Engineer: The target is the YdhG-like domain-containing protein from Bacteria, possibly one domain of a longer chain, and the binder is an antibody Fv. Here are the two sequences we start from.
Target: MVEVNAGKWFDSVATDQQPIADRLRQLVFATVPCAVEEIKWSRPCYKVGGKLFCYLQTAKSHVTLGFQNGTSLDDPYGLLEGTGKDMRHTKIRSSAEINEVALLEQAAR
Starting design, VH then VL: VH: QVQLQQSDAELVKPGASVKISCKASGYTYDNYAIHWVKQKPEQGLEWIGYILISDGRTKYNEKFKGKATLTADKSSSTAYMQLNSLTSEDSAVYFCKMGSPSYWGQGTTLTVSS VL: DIVMTQSQKFMSTSLGNRVSVTCKASQNVGNYVAWFQQKPGQSPKTLIYSATNRHSGVPDRFTGSGSGTDFTLTINNVQSEDLAEYFCQQLYRLPVTFGGGTKLEIK

Modelled complex:
């Protein structure tokens, strides 16, 4: 389910990062069709079964894809970074070759 | 253009250790893993493990725990694999590979001979 | 461990033909399969990622298909430079595992 308020967030993304943000949004829903999109903490957050599993956040040169329980994910590509107790993230710098789809499936389960 | 440059071929005796290097260039980011893969002559590919350059976190194939040790030097963008207690079964070509985006090193031939 | 099986170790064809290399996973791996080409004496080269997407610089004549447990790399209009061994790889769960390879020979 897509939130109308999220459209404004995506429209406000910097021009050179819009393709990355838009592609990641597509991948979330393609991978997890029942995901609920909400803007929280000034970023798109995605829930399934009432539980947050991932979020997007822009930065100067990339879009961050964050995973709420990232330490529990099996990460065959070696994409996840971060030192938090539960959260992990990865930085996406191109709309080409986005391998994070495997992590989205795991995280939504 | 991303390049992974591996250290030169090694000829070593059984029981020795060897340390193979893999230097990344042409990639300005530090959020990648270097995977290590073994290929014996006329055989397939075996995944050894990976190391995250940014913080040194590793994952190992259980088959290679105790055999291989992965380390990295973030400042030089160089990953290392040390192989211990070498036997003839360790004779192979060893590749490093960036996990994503996917780029391969040229390979390092290790020959363990008495 | 997830076993990736390439049932044909060798395939032989002629220039211009179409060939299909198959790979079967021992359990559902979604679309988290890559295909590699390794020419004699060279390191592997990535052809396909996520089962169906061509890697940068890979000619259109290489296509990937399948999901779940059955995957196919199709080479249309085989060229002489396609003489190589082809490997599949699953990236669904650790440990990362590869198929045993399929050597393509050109008559």
Where does the starting design sit?

Analyst: On loops and a helix of the target. VH Y29, N31, A33, H35, Y50 and L52 cover target Y77, G78, K91 and R93. VL L91 and L94 lie against target D74, P76 and Y77, while VL Y32, Y49 and Y92 reach target E97, V101, A102, E105 and R109. Residues are numbered sequentially along each chain, not by an antibody scheme. The structures are computed, and each verdict on binding is a forecast from a modelled interface, not a measurement.

Engineer: The first variant is VH H35->M + VH Y50->H, in CDR-H1 and CDR-H2. How does predicted affinity change?

Analyst: Predicted affinity falls sharply, so the starting design remains the current lead. In the lead, VH H35 hydrogen-bonds to the backbone of target Y77 and packs on it, while VH Y50 hydrogen-bonds to the backbone of target D75 and packs on G78. The variant has no reliable modelled placement, so its new contacts can't be read. One likely factor is that methionine can't replace histidine's hydrogen bond.

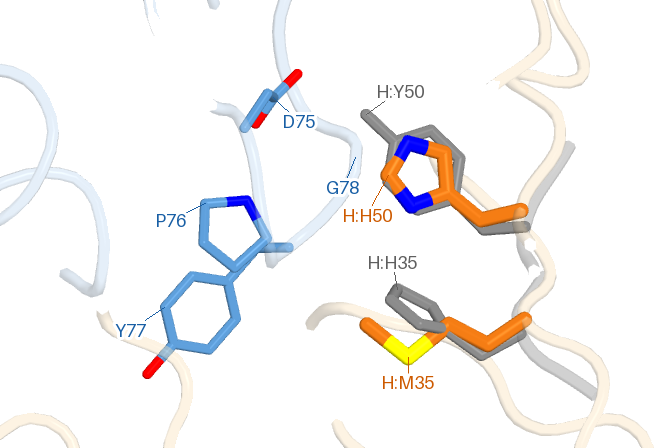
VH Y50->H and VH H35->M beside target D75, P76, Y77 and G78, with the old side chains gray, the new ones orange and the target's residues blue. In every panel, a dashed line is a polar contact in that particular model; the discussion ignores those that don't recur across predictions.

Engineer: Next is VH A33->T + VL L91->I + VL Y92->T. Is that an upgrade for binding?

Analyst: No, the prediction is a large downgrade, and the lead stands. VH A33 packs on target G78, VL L91 packs on target P76 and Y77, and VL Y92 hydrogen-bonds to target R109. Again the model gives no dependable placement. Threonine may be too bulky for the spot alanine fills against G78, but three mutations change together and none can be singled out.

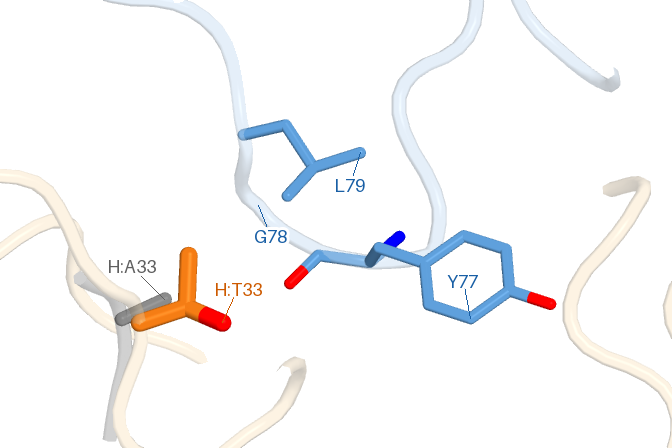
VH A33->T laid onto the earlier design's pose, near target Y77, G78 and L79.

Engineer: Now VH R57->Y + VL L91->W. Does this variant retain, exceed or fall short of the current lead's binding?

Analyst: It is predicted to fall far short, so nothing carries forward. VH R57, in CDR-H2, hydrogen-bonds to the backbone of target G82, though it also sits near the like-charged target R88. VL L91 packs on target P76 and Y77. Without a trustworthy pose, the contacts don't say which swap hurts; tryptophan's extra bulk at VL 91 is one possible cause.

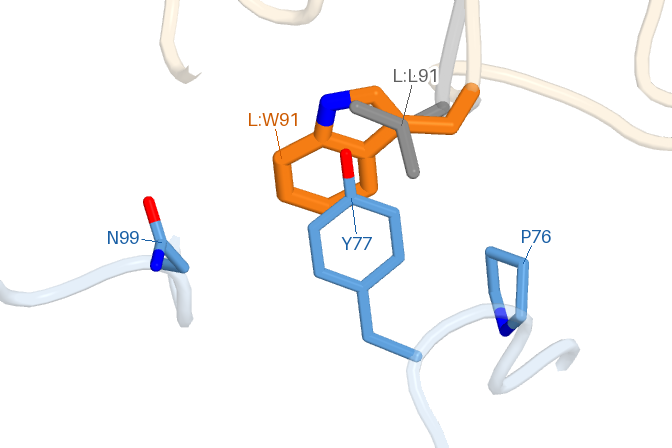
VL L91->W near target P76, Y77 and N99.

Engineer: Take VH Y50->L + VL L94->Y. Does it compromise binding?

Analyst: Yes, predicted binding is badly compromised, and the lead is unchanged. VH Y50 supplies the hydrogen bond to the D75 backbone and the packing on G78. VL L94 packs on target D74 and P76, and its backbone hydrogen-bonds to D74. The new pose is too uncertain to read, but leucine's side chain cannot make tyrosine's hydrogen bond, which may contribute.

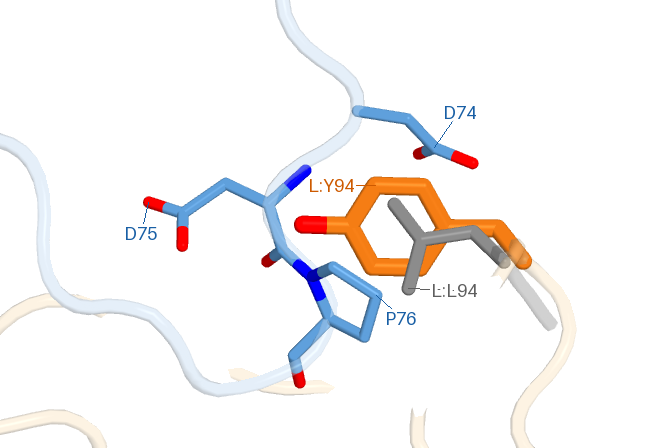
VL L94->Y laid onto the earlier design's pose, near target D74, D75 and P76.

Engineer: What does VH S54->T + VL Y92->M do to predicted affinity?

Analyst: Predicted affinity holds roughly steady, so the variant isn't adopted. VH 54, in CDR-H2, only grazes target E81 with either residue. VL M92 gives up tyrosine's hydrogen bond to target R109 for light contacts with P76, E105, Q106 and R109. Meanwhile VH Y50 starts packing on D75, and VH D30 no longer crowds the like-charged E81. These small shifts may offset the lost hydrogen bond.

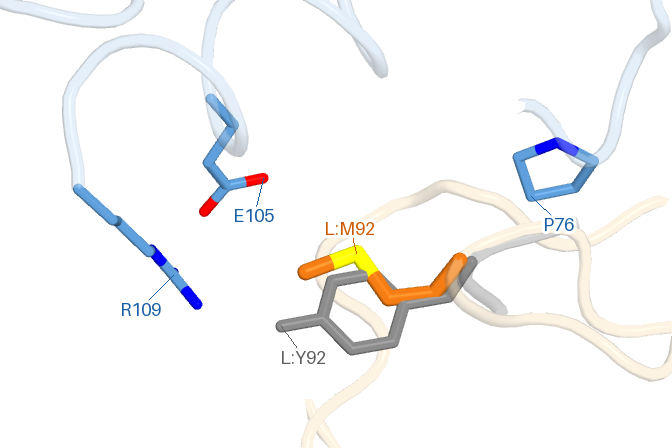
VL Y92->M near target P76, E105 and R109.

Engineer: The next variant is VH S100->R + VL G30->R, one mutation in CDR-H3 and one in CDR-L1. Would that be an upgrade?

Analyst: Yes, a large one by prediction, and both mutations enter the lead. VH S100 hydrogen-bonds to target N99; VH R100 instead forms a salt bridge with target E100, packs on Y77 and L79, and hydrogen-bonds to the E97 backbone. VL G30 has no steady contact, whereas VL R30 packs on target V101 and E105 and forms a salt bridge with E105. Positive side chains suit these acidic residues, a plausible reason for the gain, though the pair is never separated.

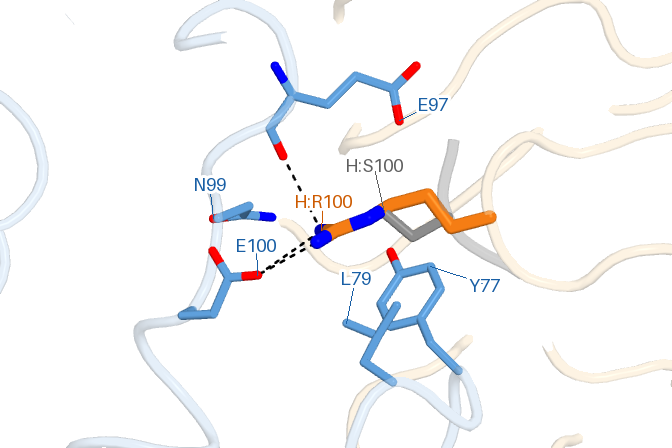
VH S100->R near target Y77, L79, E97, N99 and E100.

Engineer: On that lead, try VL Y92->R + VL L94->I. Does it hold up against the lead?

Analyst: It is predicted to fall far short, and the lead stays. VL Y92 now packs on target A102 and hydrogen-bonds to E105; VL R92 swaps both for a salt bridge with E105. VL I94 keeps leucine's contacts. VL R30 already pairs with E105, so a second positive charge there may add little while the aromatic packing is lost.

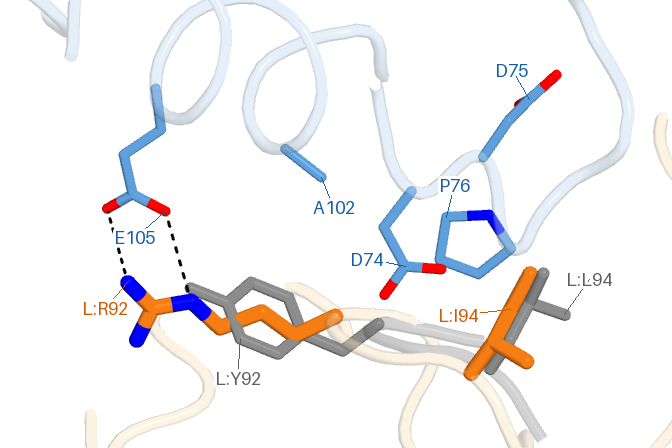
VL L94->I and VL Y92->R near target D74, D75, P76, A102 and E105.

Engineer: Does VH L52->N + VL Y32->T compromise binding?

Analyst: No, it is predicted to strengthen it, and both mutations join the lead. VH L52 packs on target E81; VH N52 instead hydrogen-bonds to the G78 backbone, a polar match that may help. VL Y32 packs on target Y77, N99 and A102 and hydrogen-bonds to the backbone of N99, V101 and A102, while VL T32 only skims N99 and V101. That loss doesn't explain a gain, and the two mutations aren't tested apart.

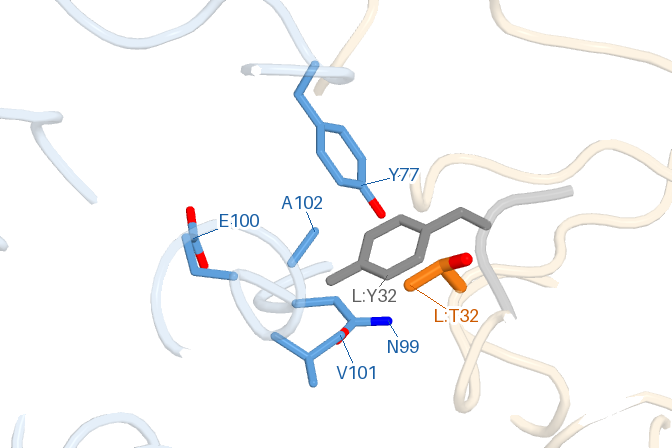
VL Y32->T near target Y77, N99, E100, V101 and A102.

Engineer: How does predicted affinity respond to VH A33->Y + VH Y50->R + VH R57->Y?

Analyst: It drops steeply, so the lead is kept. VH Y33 gains packing on target L79 and L80 and a hydrogen bond to the L80 backbone, and VH R50 hydrogen-bonds to the backbone of D74 and D75. But VH Y57 loses arginine's hydrogen bond to the L80 backbone, VH N31 leaves K91 and R93 for E81, and VH H35 stops packing on Y77. The large tyrosine at VH 33 may displace its neighbors.

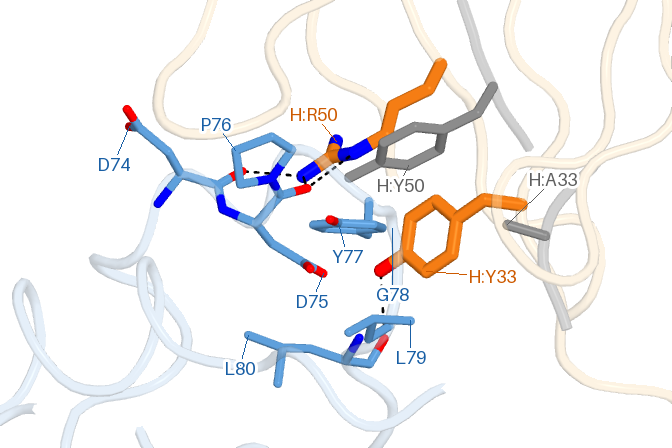
VH Y50->R and VH A33->Y near target D74, D75, P76, Y77, G78, L79 and L80.

Engineer: Would VL N31->G + VL Y92->K be an upgrade?

Analyst: No, a plain downgrade by prediction, and the lead doesn't change. VL N31 hydrogen-bonds to target N99 through both backbone and side chain; glycine, with no side chain to offer, merely brushes N99. VL K92 forms a salt bridge with target E105 but loses tyrosine's packing on A102 and E105. VH N31 also drifts from K91 and R93 to E81. Lost polar and aromatic contacts probably outweigh the new charge pair.

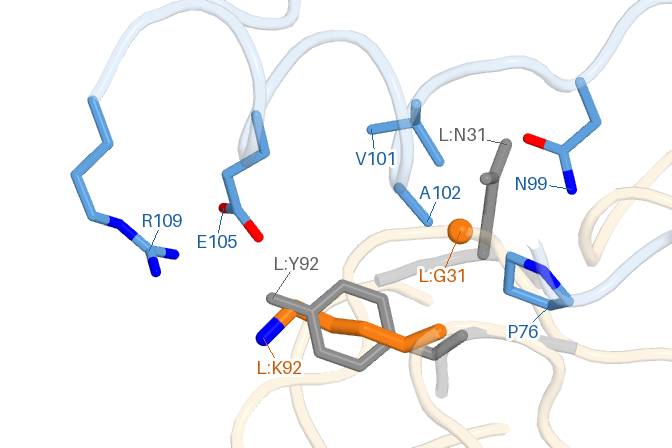
VL Y92->K and VL N31->G near target P76, N99, V101, A102, E105 and R109.

Engineer: Does VH Y50->T + VL L94->K retain, exceed or fall short of the lead's binding?

Analyst: It roughly retains it by prediction, so the lead stays as it is. VH T50 loses tyrosine's hydrogen bond to the D75 backbone and most of its contact with Y77 and G78. VL K94 keeps the backbone hydrogen bond to target D74 and adds a salt bridge there, though it stops packing on D75 and P76. Lysine's charge suits D74 and may offset what VH 50 loses.

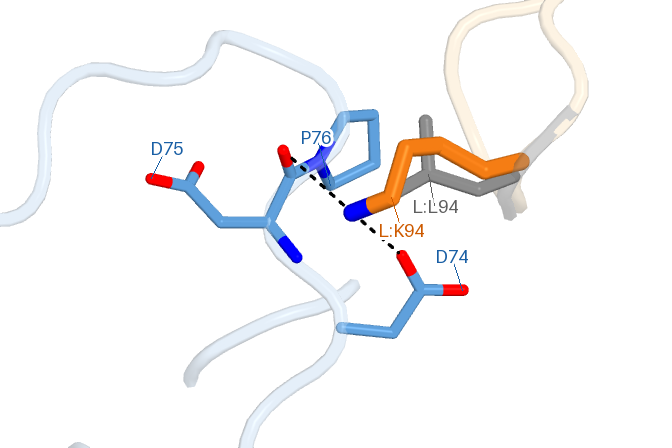
VL L94->K near target D74, D75 and P76.

Engineer: Does VH R57->K + VH G99->I + VH S102->T compromise binding?

Analyst: No, predicted binding improves, and all three mutations are carried forward. VH K57 drops the hydrogen bond to the L80 backbone but also leaves the like-charged target R88. In CDR-H3, VH I99 packs on target Y77, where glycine makes only slight contact. VH T102 keeps the backbone hydrogen bond to E97 and adds one from its side chain. The extra nonpolar surface against Y77 may help, but the mutations arrive together.

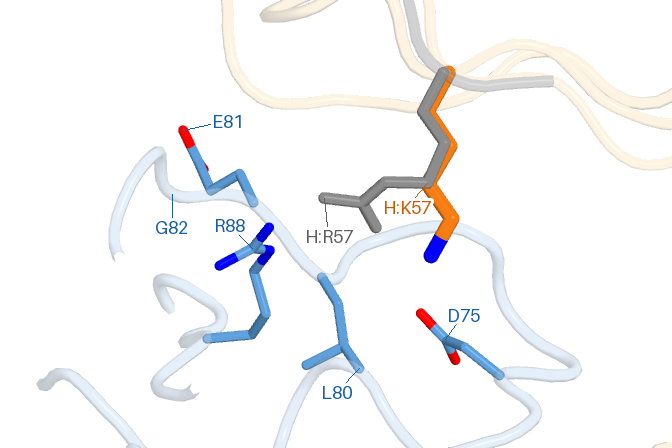
VH R57->K near target D75, L80, E81, G82 and R88.

Engineer: What happens to predicted affinity with VL L91->A + VL Y92->R?

Analyst: It falls, and the lead holds. VL A91 still packs on target Y77, but with a smaller side chain. VL R92 packs on E105 and forms a salt bridge with it, yet loses A102, while VL R30 stops packing on E105. As before, two arginines sharing one glutamate may be a poor trade for tyrosine's packing.

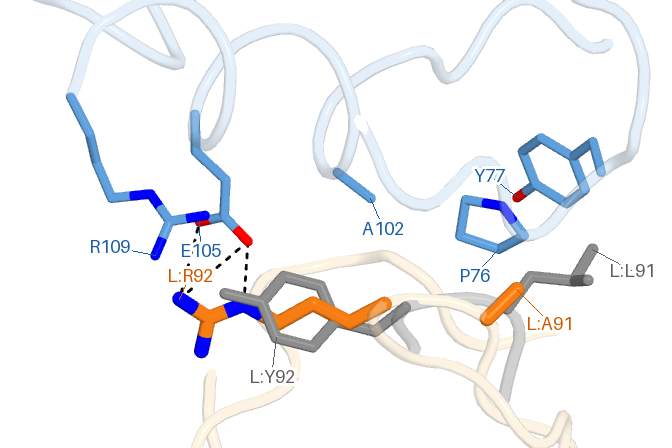
VL Y92->R and VL L91->A near target P76, Y77, A102, E105 and R109.

Engineer: Would VH Y29->T + VH A33->Y + VL H55->K be an upgrade?

Analyst: No, a large predicted downgrade, and the lead remains. VH T29 barely meets target R93, on which tyrosine packs. VH Y33 gains L79 and the L80 backbone, and VL K55 turns a hydrogen bond with target E97 into a salt bridge. Even so, VH N31 loses its contacts with K91 and R93. Bulk at VH 33 may again be disruptive.

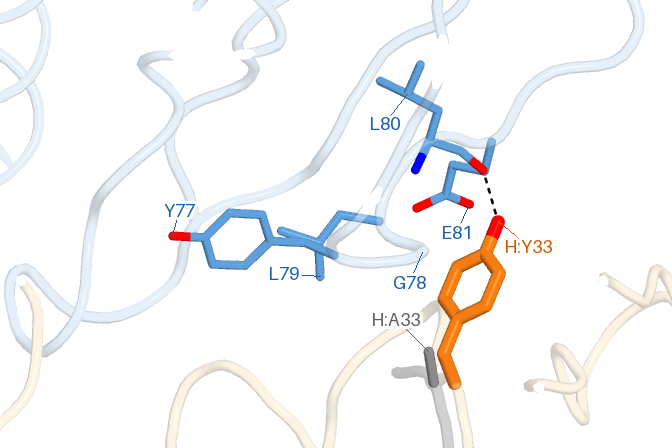
VH A33->Y near target Y77, G78, L79, L80 and E81.

Engineer: How does VH Y32->K + VH A33->P compare with the lead?

Analyst: It is predicted to fall far short, so neither mutation is kept. VH K32 hydrogen-bonds to the target G78 backbone, and VH P33 packs on P76, Y77 and G78, more than alanine reaches. But the whole pose shifts: VH Y29 loses R93, and VH N31 leaves K91 for the L80 backbone. The local gains don't make up for that, perhaps because rigid proline reshapes the loop.

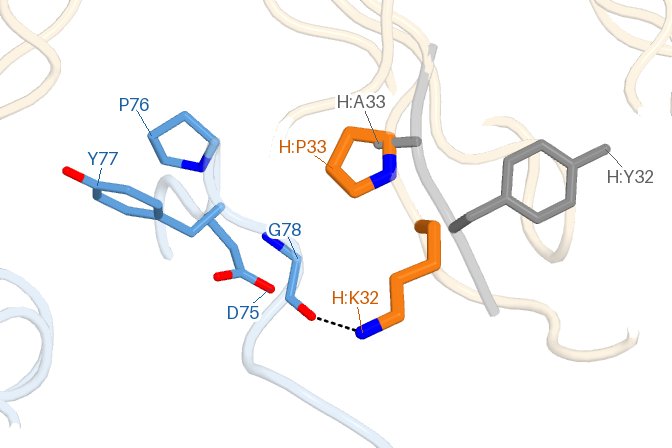
VH A33->P and VH Y32->K near target D75, P76, Y77 and G78, with the old binder laid onto the new pose.

Engineer: Does VL N31->K + VL Y92->N compromise binding?

Analyst: Yes, predicted binding weakens, and the lead stays. VL K31 loses asparagine's hydrogen bond to target N99. VL N92 touches P76, A102 and E105 only lightly, without tyrosine's packing or its hydrogen bond to E105. VH K57 gains a salt bridge with D75, but VH N31 again swaps K91 and R93 for E81. The smaller, non-aromatic side chain at VL 92 may be part of the cost.

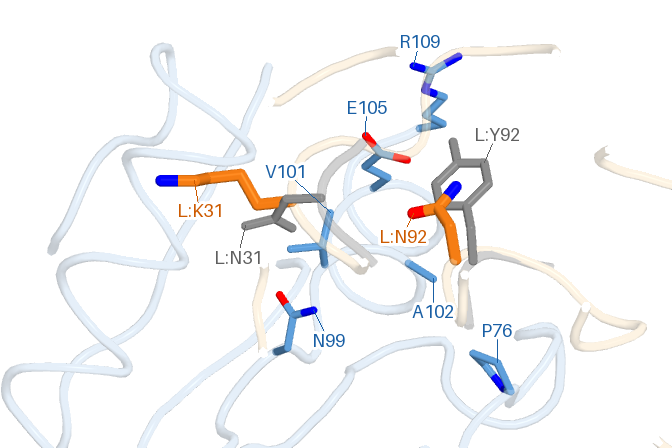
VL Y92->N and VL N31->K near target P76, N99, V101, A102, E105 and R109.

Engineer: And VH N31->Y + VH Y32->N: what is the effect on predicted affinity?

Analyst: It falls heavily, so the lead is unchanged. VH N31 hydrogen-bonds to the K91 backbone and to R93 and packs on both; VH Y31 packs on E81 instead. VH N32 makes only faint contact with Y77 and G78. VH N52 and S54 also lose their hydrogen bonds to the G78 backbone and E81. Tyrosine's size may keep it out of asparagine's place.

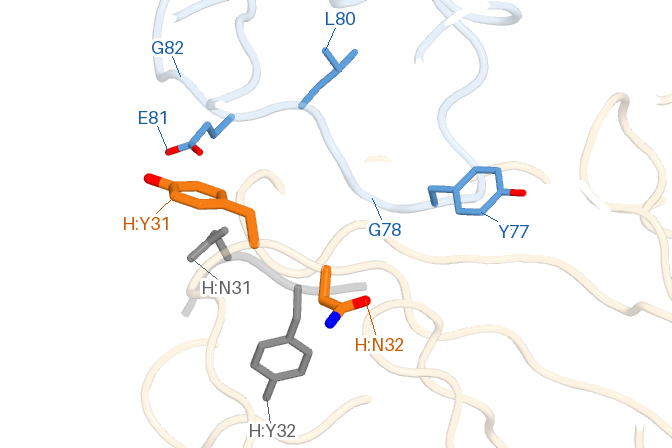
VH N31->Y and VH Y32->N near target Y77, G78, L80, E81 and G82, with the old binder laid onto the new pose.

Engineer: Which design is best overall?

Analyst: The lead carrying VH L52->N, R57->K, G99->I, S100->R and S102->T, with VL G30->R and Y32->T. It is predicted to bind far better than the start, though real binding remains unknown.
Final design, VH then VL: VH: QVQLQQSDAELVKPGASVKISCKASGYTYDNYAIHWVKQKPEQGLEWIGYINISDGKTKYNEKFKGKATLTADKSSSTAYMQLNSLTSEDSAVYFCKMIRPTYWGQGTTLTVSS VL: DIVMTQSQKFMSTSLGNRVSVTCKASQNVRNTVAWFQQKPGQSPKTLIYSATNRHSGVPDRFTGSGSGTDFTLTINNVQSEDLAEYFCQQLYRLPVTFGGGTKLEIK

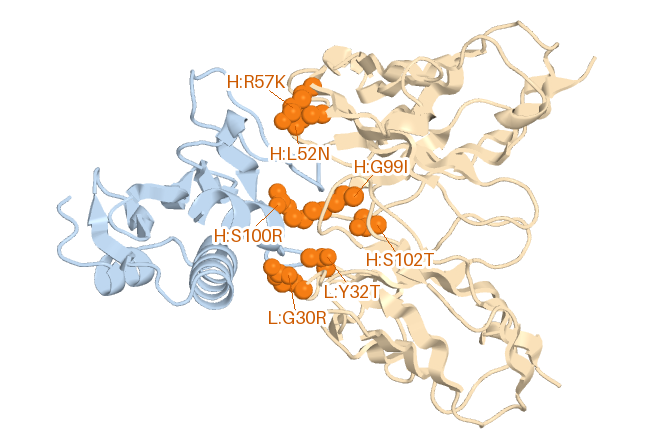
The whole final complex, with the target pale blue, the binder pale orange and the side chains that differ from the start shown as orange spheres.

Engineer: So what does this target want from a binder?

Analyst: The predictions favor positive charge facing the target's acidic patches: arginine at VH 100 for E100 and at VL 30 for E105. Those two arrive together, so their shares are unknown. More charge isn't automatically better, since every variant with arginine or lysine at VL 92 is predicted to lose ground. Tyrosine is the favored choice there, packing on A102 and E105, although methionine is about neutral in the starting design.

In CDR-H1, they favor a small residue at VH 33 against G78, as every variant with threonine, tyrosine or proline there does far worse, always alongside other mutations. Asparagine at VH 31 suits K91 and R93, and histidine at VH 35 suits Y77. Around the same loop, asparagine at VH 52 can reach backbone, isoleucine at VH 99 can cover Y77, and threonine at VH 102 can bond to E97; each comes with partners, so its own value is unproven.

Leucine at VL 91 is the safer choice against Y77, and asparagine at VL 31 suits N99. VL 94 appears to accept lysine beside D74. Tyrosine at VH 50 makes useful contacts, but threonine is tolerated in that same lysine variant. Above all, the predictions warn against judging a mutation by its new contacts alone: several gain a salt bridge or packing while the rest of the interface slips.